User: I'm looking at a two-helix minibinder against a phage head-tail adaptor protein, a part that helps join the virus's head to its tail. How does the starting design sit?
Target, head-tail adaptor protein: MGREADSASRLLAKNGELVTIQFPGSPSYDPVTGAAAAVQAATSVAANGYPAAYTSANIDGTVIRQNDIRLLLELISPRPIRGCLAVVDGVTYQVLDVQAIRKEAADVMFICQIRAS
Starting binder: SSEEEEIEEEIEILKEDIEVLEDQIEELQGRIKELEKQGGPKNRILIEQYQAVINFFKEWKKEYEKELKELEQ

Predicted structure:
């Protein structure tokens, strides 16, 4: 992990809080019924993050809703994507969008838009 | 002493973190300028997102500079 990503992690550890990112498991399906036969366990990654409210004049109620949370998140592996869950203060949110802050093509941290389920 | 060595290490970490914050603020400001030249409603959302992060970084940099000043006295 690069110098900038290390600094971002320290920054989030100091100013943010520990959150959990849940990656969905990989279901297998019964070839006869099509029903889920087994669900491989979802994986969870604890990470330092900073949750904040959106305060943009561009909030229009369709893309960004008033109760959405902007979650700044340190680098984790695997990368968070739309469809992950984020647990913040015991509340489960859906990850709707992930942008990366980069320096010279290396990721430094993530900006996640998350919404209560 | 051991305590003096710990303080000097903290000073170096703070200086590095301040430098990274400054670099990231400049990077994001440059991205905002490019998005403003392109225009469009999708870019307004990105601009807002980057501006909010810049504001957080500026606030945290200010706190780190205060802490650094106190340690160097």
């Amino acid at each position: 992990m690069g110098r900038e990503a290390d600094s971002a992690s320290r920054l989030l550890a100091k100013n943010g809080e520990l959150v959990t990112i849940q990656f969905p498991g990989s279901p297998s399906y019964d070839p006869v019924t099509g029903a889920a036969a087994a669900v491989q366990a979802a994986t969870s990654v604890a990470a330092n993050g900073y949750p904040a409210a959106y305060t943009s004049a561009n909030i229009d109620g369709t893309v960004i809703r008033q109760n959405d949370i902007r979650l700044l998140l340190e680098l984790i592996s695997p990368r968070p994507i739309r469809g992950c869950l984020a647990v913040v203060d015991g509340v489960t949110y859906q990850v709707l969008d992930v942008q990366a802050i980069r320096k010279e093509a290396a990721d430094v941290m993530f900006i996640c838009q998350i919404r209560a389920s | 002493s051991s305590e003096e060595e710990e303080i000097e290490e903290e000073i170096e970490i703070l200086k590095e973190d301040i430098e990274v914050l400054e670099d990231q603020i400049e990077e994001l400001q440059g991205r905002i300028k490019e998005l403003e030249k392109q225009g469009g409603p999708k870019n307004r959302i990105l601009i807002e997102q980057y501006q909010a992060v810049i504001n957080f970084f500026k606030e945290w940099k200010k706190e780190y500079e205060k802490e650094l000043k106190e340690l160097e006295q």

Advisor: Both helices face the target. Helix 1 brings acidic residues to the target's first helix: E16 and E19 pair with R3, and D17 pairs with R10 and hydrogen-bonds to S7. V20 sits among R3, E4 and S7. Helix 2 supplies a greasy stretch, with F56, F57 and W60 reaching L11, L72 and M109, while E48 pairs with R70 and E67 with K14. Everything here, structures and verdicts alike, is computed by modelling the complex and judging its interface; nothing is measured, so real binding is unknown.

User: The first candidate changes three helix 1 residues: I13→Q, D17→E and L21→M. If it were adopted, would it be worth keeping for binding?

Advisor: No, binding is predicted to decline with it. I13 rests on the target's R10, and Q13 has no lasting contact. E17 keeps the hydrogen bond to S7 and the salt bridge with R10 but loses D17's packing on S7, while M21 still covers L11. E19 also loses its salt bridge with R3. The lost contacts may explain the decline, but the three substitutions can't be separated. The starting design remains the incumbent.

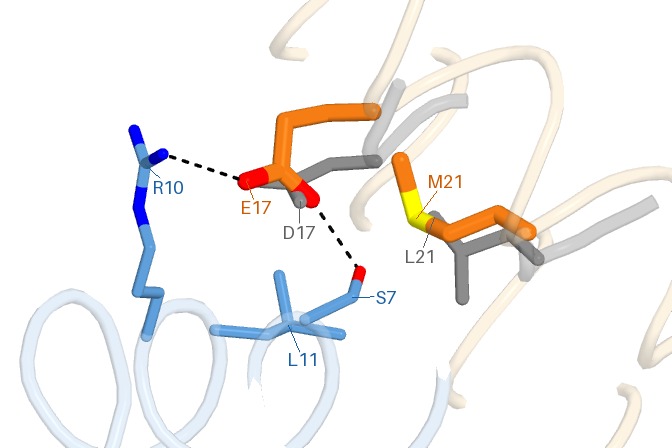
D17→E and L21→M near the target's S7, R10 and L11, with the old side chains gray, the new ones orange and the target blue. These views use one predicted model apiece and draw its polar contacts as dashes; the text follows the consensus of the predictions, so the two can differ.

User: Next come I13→L and E27→K on helix 1, with R44→W at the start of helix 2. Does this candidate bind more tightly than the incumbent?

Advisor: No, binding is predicted to be weaker. L13 still rests on R10, so that contact survives. E27 only grazes the target's R102; K27 grazes R102, K103 and E104, and W44 makes light contact with N58 and D60. R31 loses its hydrogen bond to the backbone of R102. Placing a positive charge beside R102 and K103 is a plausible cost, though the trio leaves the blame open. The incumbent stays.

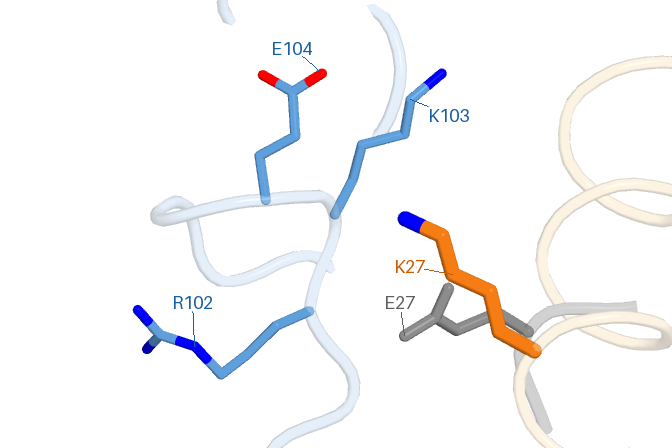
E27→K beside the target's R102, K103 and E104.

User: What about L14→E, D17→N and E27→R, all on helix 1? Does this candidate improve affinity for the target?

Advisor: No, affinity is predicted to drop, and by a large margin. E14 gains a salt bridge with the target's K14, where L14 made only slight contact. N17, however, loses D17's links to S7 and R10 and rests on L11 instead. R27 lies against K103, and the E19 pairing with R3 disappears too. N17 has no charge to offer R10, which probably hurts, but its share of the loss is unknown. The incumbent stays.

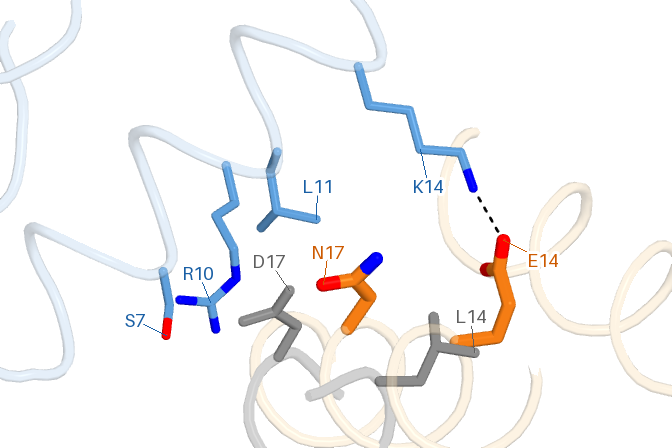
L14→E and D17→N near the target's S7, R10, L11 and K14.

User: Now L14→I and D17→N on helix 1, joined by F57→M in the middle of helix 2. How does this alter recognition of the target?

Advisor: Recognition is predicted to worsen greatly. In the incumbent, L14 is marginal, D17 holds S7 and R10, and F57 covers L11 and M109. For this candidate the model can't place the binder reliably, so there are no new contacts to interpret. Losing the charge at 17 and the aromatic ring at 57 are both reasonable suspects, but nothing here separates them. The incumbent stays.

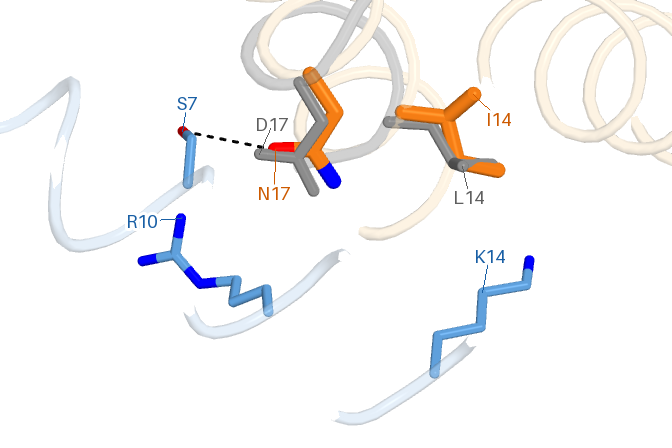
L14→I and D17→N near the target's S7, R10 and K14.

User: Take a single substitution, R44→N, at the start of helix 2. Is it worth keeping for binding?

Advisor: Not especially; binding is predicted to barely change. R44 has no lasting contact with the target, and neither does N44. With little at stake on either side, a flat result makes sense. The incumbent stays.

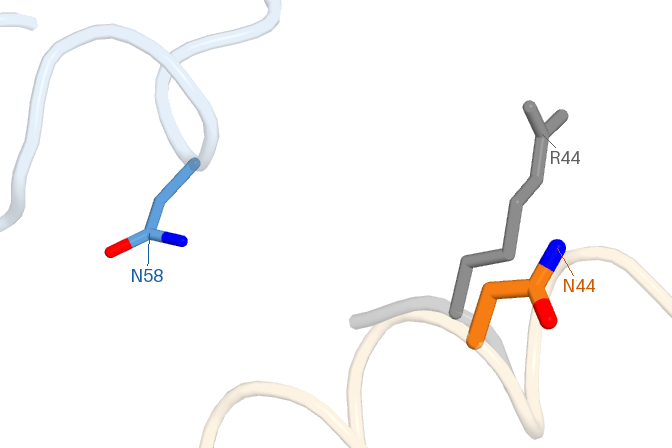
R44→N near the target's N58.

User: W60 is on helix 2, against the target's L11, N15, Y50 and L72. With W60→F alone, does the binder hold the target more tightly than the incumbent does?

Advisor: Yes, it is predicted to bind more tightly. F60 keeps L11 and N15 but gives up Y50 and L72. Meanwhile F56, one turn earlier, gains contact with L11 and L12. The smaller ring may let the neighbouring aromatic settle better against the leucines. This substitution stands alone, so the gain is its own, and the F60 design becomes the incumbent.

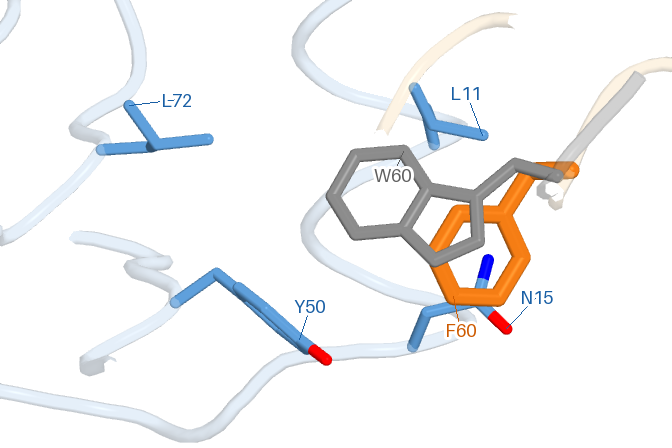
W60→F near the target's L11, N15, Y50 and L72.

User: On that new incumbent, I45→W, Q49→L and F57→L all fall on helix 2. Does this candidate improve affinity?

Advisor: No, affinity is predicted to drop sharply. W45 keeps V63 and adds I64. L49 still packs against I111 and adds Q99, but it can't make Q49's hydrogen bond to R70. L57 merely grazes L11 and loses M109, and F56 no longer reaches L11 or L12. The poorer cover over L11 is a likely contributor, though the three changes arrive together. The F60 design stays.

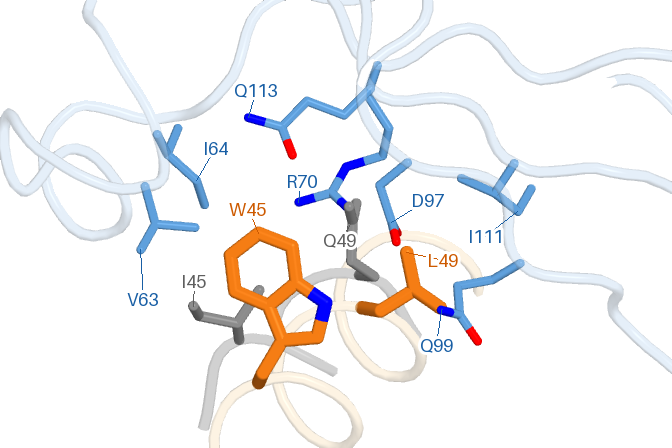
I45→W and Q49→L among the target's V63, I64, R70, D97, Q99, I111 and Q113.

User: Another candidate has E19→R on helix 1, plus L46→M and F57→L on helix 2. How does it change recognition of the target?

Advisor: Recognition is predicted to worsen greatly. E19 pairs with the target's R3; R19 has the same charge as R3 and finds no lasting partner. M46 keeps L46's place on Q99. L57 only brushes L11 and M109, where F57 packs firmly. Charge repulsion at 19 and the lost ring at 57 both fit the result, but their shares are unknown. The incumbent stays.

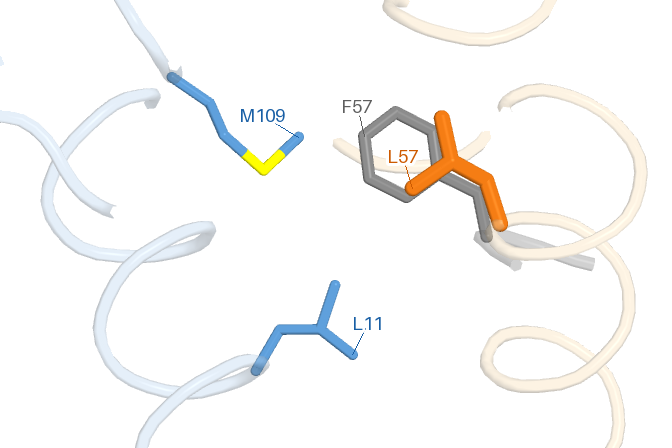
F57→L near the target's L11 and M109.

User: Consider V20→A on helix 1 with Q49→N and E67→S on helix 2. Would this candidate be worth keeping?

Advisor: No, binding is predicted to decline with it. A20 only skims R3 and S7, where V20 packs against R3, E4 and S7. S67 loses the salt bridge with K14. N49, by contrast, keeps R70 and I111 and adds a hydrogen bond to Q99. The smaller side chain at 20 may leave a gap, but the trio doesn't prove it. The incumbent stays.

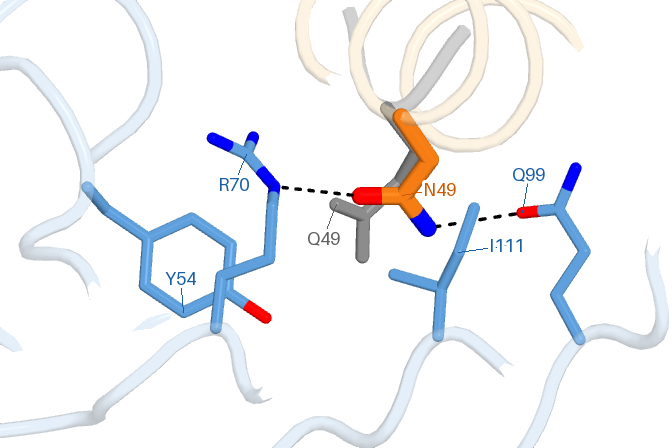
Q49→N near the target's Y54, R70, Q99 and I111.

User: Q49→N returns, now with E48→D and Q51→R beside it on helix 2. Does this candidate bind more tightly than the incumbent?

Advisor: Yes, it is predicted to bind more tightly. E48 hydrogen-bonds to N58 in the incumbent; D48 keeps that bond, packs on N58 and forms a salt bridge with R70. N49 again bonds to both R70 and Q99. R51, like Q51, has no lasting contact. The added polar links offer a reasonable explanation, even though helix 1 loses some contacts with R3, S7 and R10. Credit belongs to the trio, which carries forward as the incumbent.

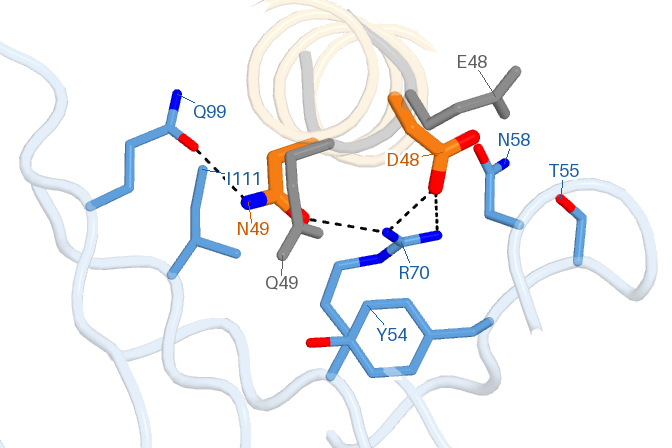
E48→D and Q49→N near the target's Y54, T55, N58, R70, Q99 and I111.

User: Now Q24→M and E27→D on helix 1, with E59→K on helix 2. Does this candidate improve affinity?

Advisor: Yes, affinity is predicted to improve. M24 rests on the target's E4 as Q24 does, D27 lightly touches K103, and K59 grazes Y50 just as E59 does. The clearer changes are elsewhere: I13 regains R10, E16 regains its salt bridge with R3, and D17 regains its hydrogen bond to S7. That recovery may account for the gain, but no single substitution can claim it. All three carry forward in the new incumbent.

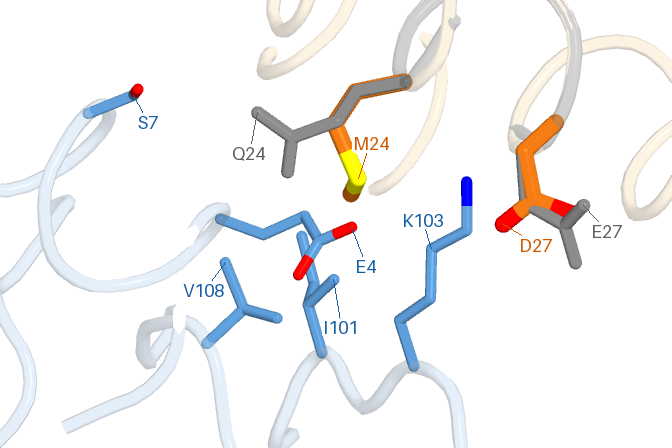
Q24→M and E27→D near the target's E4, S7, I101, K103 and V108.

User: What does Y50→N on helix 2 do to the way the binder recognises the target?

Advisor: Recognition is predicted to be essentially unchanged. The binder's Y50 only grazes Q99 and I101, and N50 does the same. M24 picks up K103 and V108, with no visible benefit. The tyrosine ring seems to contribute little here. The incumbent stays.

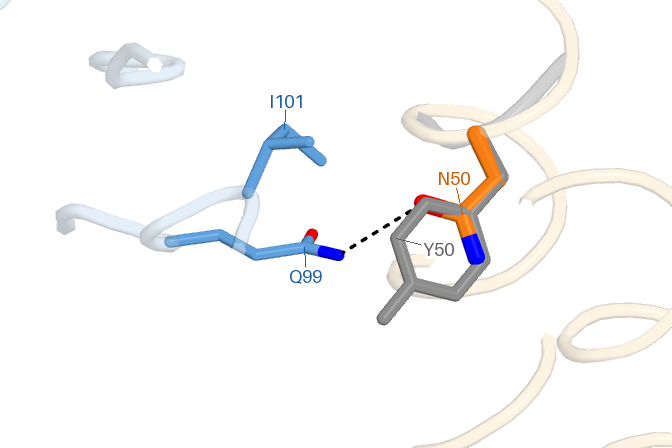
Y50→N near the target's Q99 and I101.

User: Position 44 comes up again, this time as R44→M alone. Is it worth keeping for binding?

Advisor: Not especially; binding is predicted to barely change. In this incumbent R44 lightly touches A57, N58 and D60, and M44 has no lasting contact. Those touches appear too weak to matter much. The incumbent stays.

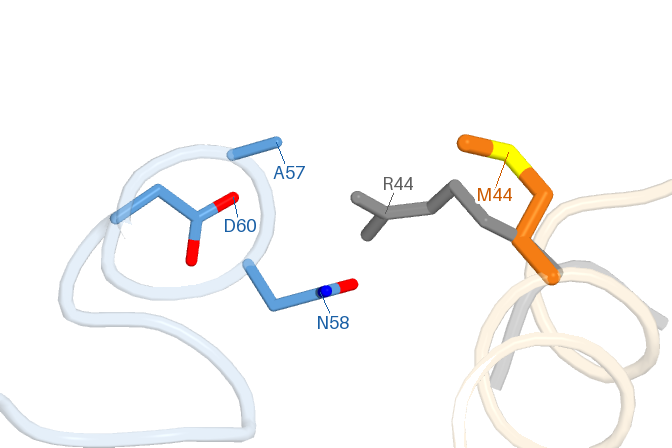
R44→M near the target's A57, N58 and D60.

User: E67 lies near the end of helix 2, paired with the target's K14. Does E67→R bind more tightly than the incumbent?

Advisor: No, binding is predicted to be essentially unchanged. R67 loses the salt bridge and has no steady contact, as expected when a positive charge faces a lysine. The flat result suggests that this pairing adds little to the predicted binding. The incumbent stays.

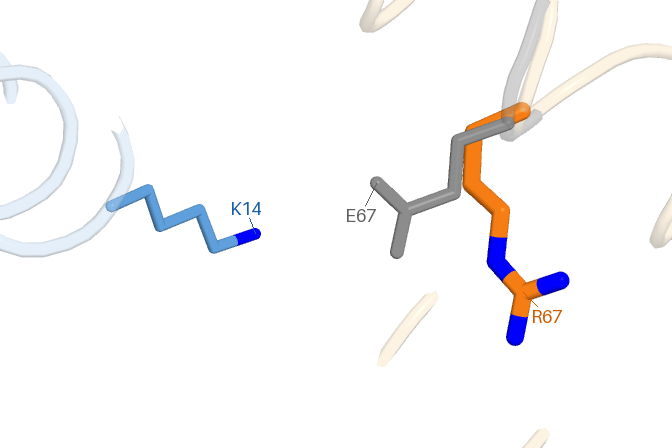
E67→R near the target's K14.

User: Next, E16→D on helix 1 with I45→F and V53→L on helix 2. Does this candidate improve affinity?

Advisor: No, affinity is predicted to hold steady. D16 keeps the salt bridge with R3, and L53 keeps I101, M109 and I111. F45 trades V63 for T62 and D97 while holding I64. L21 loses its contact with L11. Similar chemistry at all three positions fits a flat result, though opposing effects could be cancelling out. The incumbent stays.

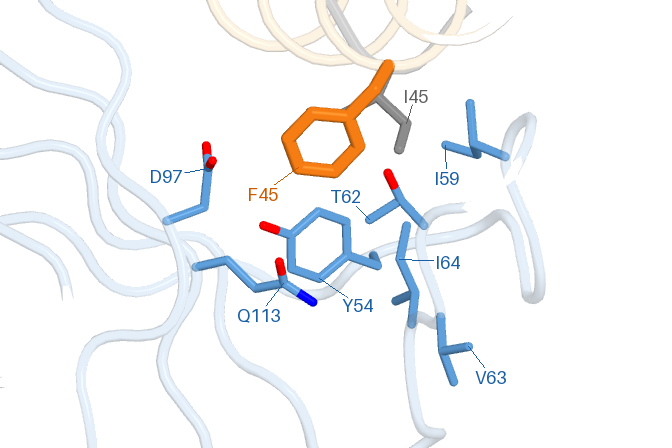
I45→F among the target's Y54, I59, T62, V63, I64, D97 and Q113.

User: How do V20→L on helix 1 and A52→V with Y64→F on helix 2 alter recognition of the target?

Advisor: Recognition is predicted to worsen greatly. L20 keeps R3 and E4 but loses S7. V52 holds R70 and adds L72, while F64 loses L11 and only skims K14. Salt bridging from E19 to R3 is lost as well. Extra bulk at 20 or 52 may disturb the fit, but the contacts don't settle which change matters most. The incumbent stays.

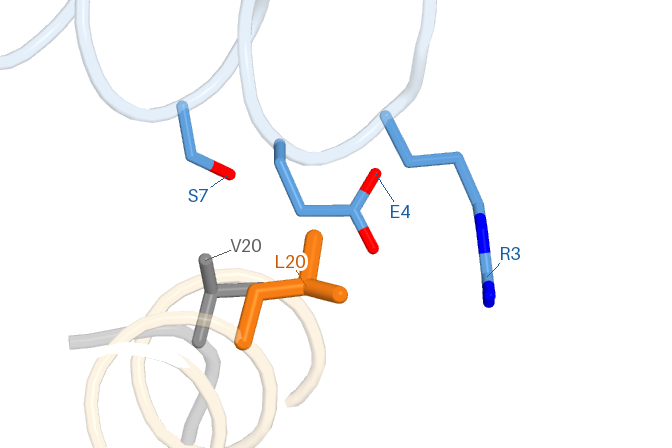
V20→L near the target's R3, E4 and S7.

User: And E16→N alone, on helix 1 facing the target's R3: is it worth keeping?

Advisor: Not especially; binding is predicted to barely change. E16 forms a salt bridge with R3, and N16 replaces it with a hydrogen bond. A polar link survives without the charge, which may be enough here, perhaps because E19 also pairs with R3. The incumbent stays.

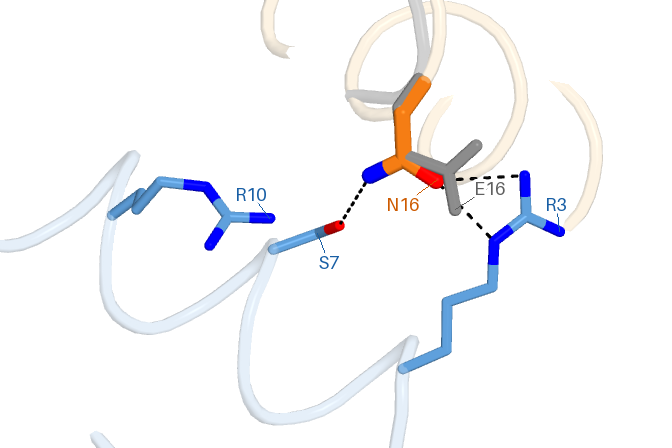
E16→N near the target's R3, S7 and R10.

User: Which design stands at the end, and what does this target want from a binder?

Advisor: The best design is the one carrying W60→F, then E48→D, Q49→N and Q51→R, then Q24→M, E27→D and E59→K. It is predicted to be far better than the start.
Best design: SSEEEEIEEEIEILKEDIEVLEDMIEDLQGRIKELEKQGGPKNRILIDNYRAVINFFKKFKKEYEKELKELEQ

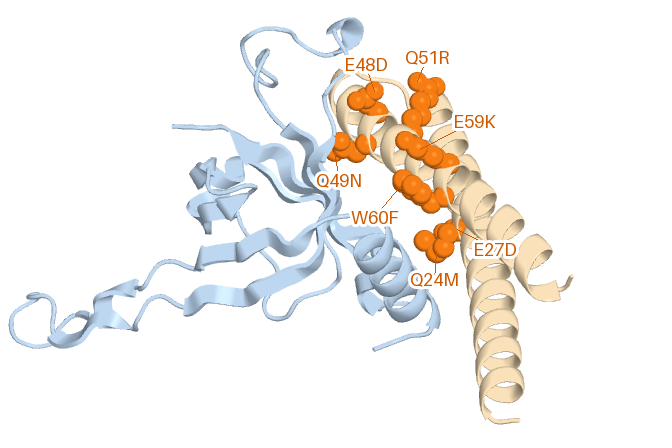
The whole final complex, with the target pale blue, the binder pale orange and the side chains that differ from the start shown as orange spheres.

On helix 1, the predictions favor acids facing the target's R3 and R10. D17 looks most important: both candidates with N17 fall far behind, though always with other changes, and even E17 arrives in a losing group. E19 also deserves keeping, since R19 appears in a poor group. Position 16 is more forgiving, accepting N alone and D in a neutral group. V20 seems to suit its spot among R3, E4 and S7, as the groups with a smaller A or larger L both lose.

On helix 2, the greasy centre over L11 and M109 favors aromatic rings. F57 is best left alone, because every group replacing it with L or M does much worse. At 60, F beats W in a clean comparison. Next to this patch, R70, N58 and Q99 favor short polar side chains: D48 and N49 belong to a winning trio, while L49 sits in a failing one.

Avoid adding positive charge near R102 and K103: K27 and R27 both come in losing groups, whereas D27 comes in a winning one. Positions 44, 50 and 67 offer little leverage, since their single substitutions leave predicted binding about level. Effort is better spent on the acidic face of helix 1 and the aromatic and polar centre of helix 2.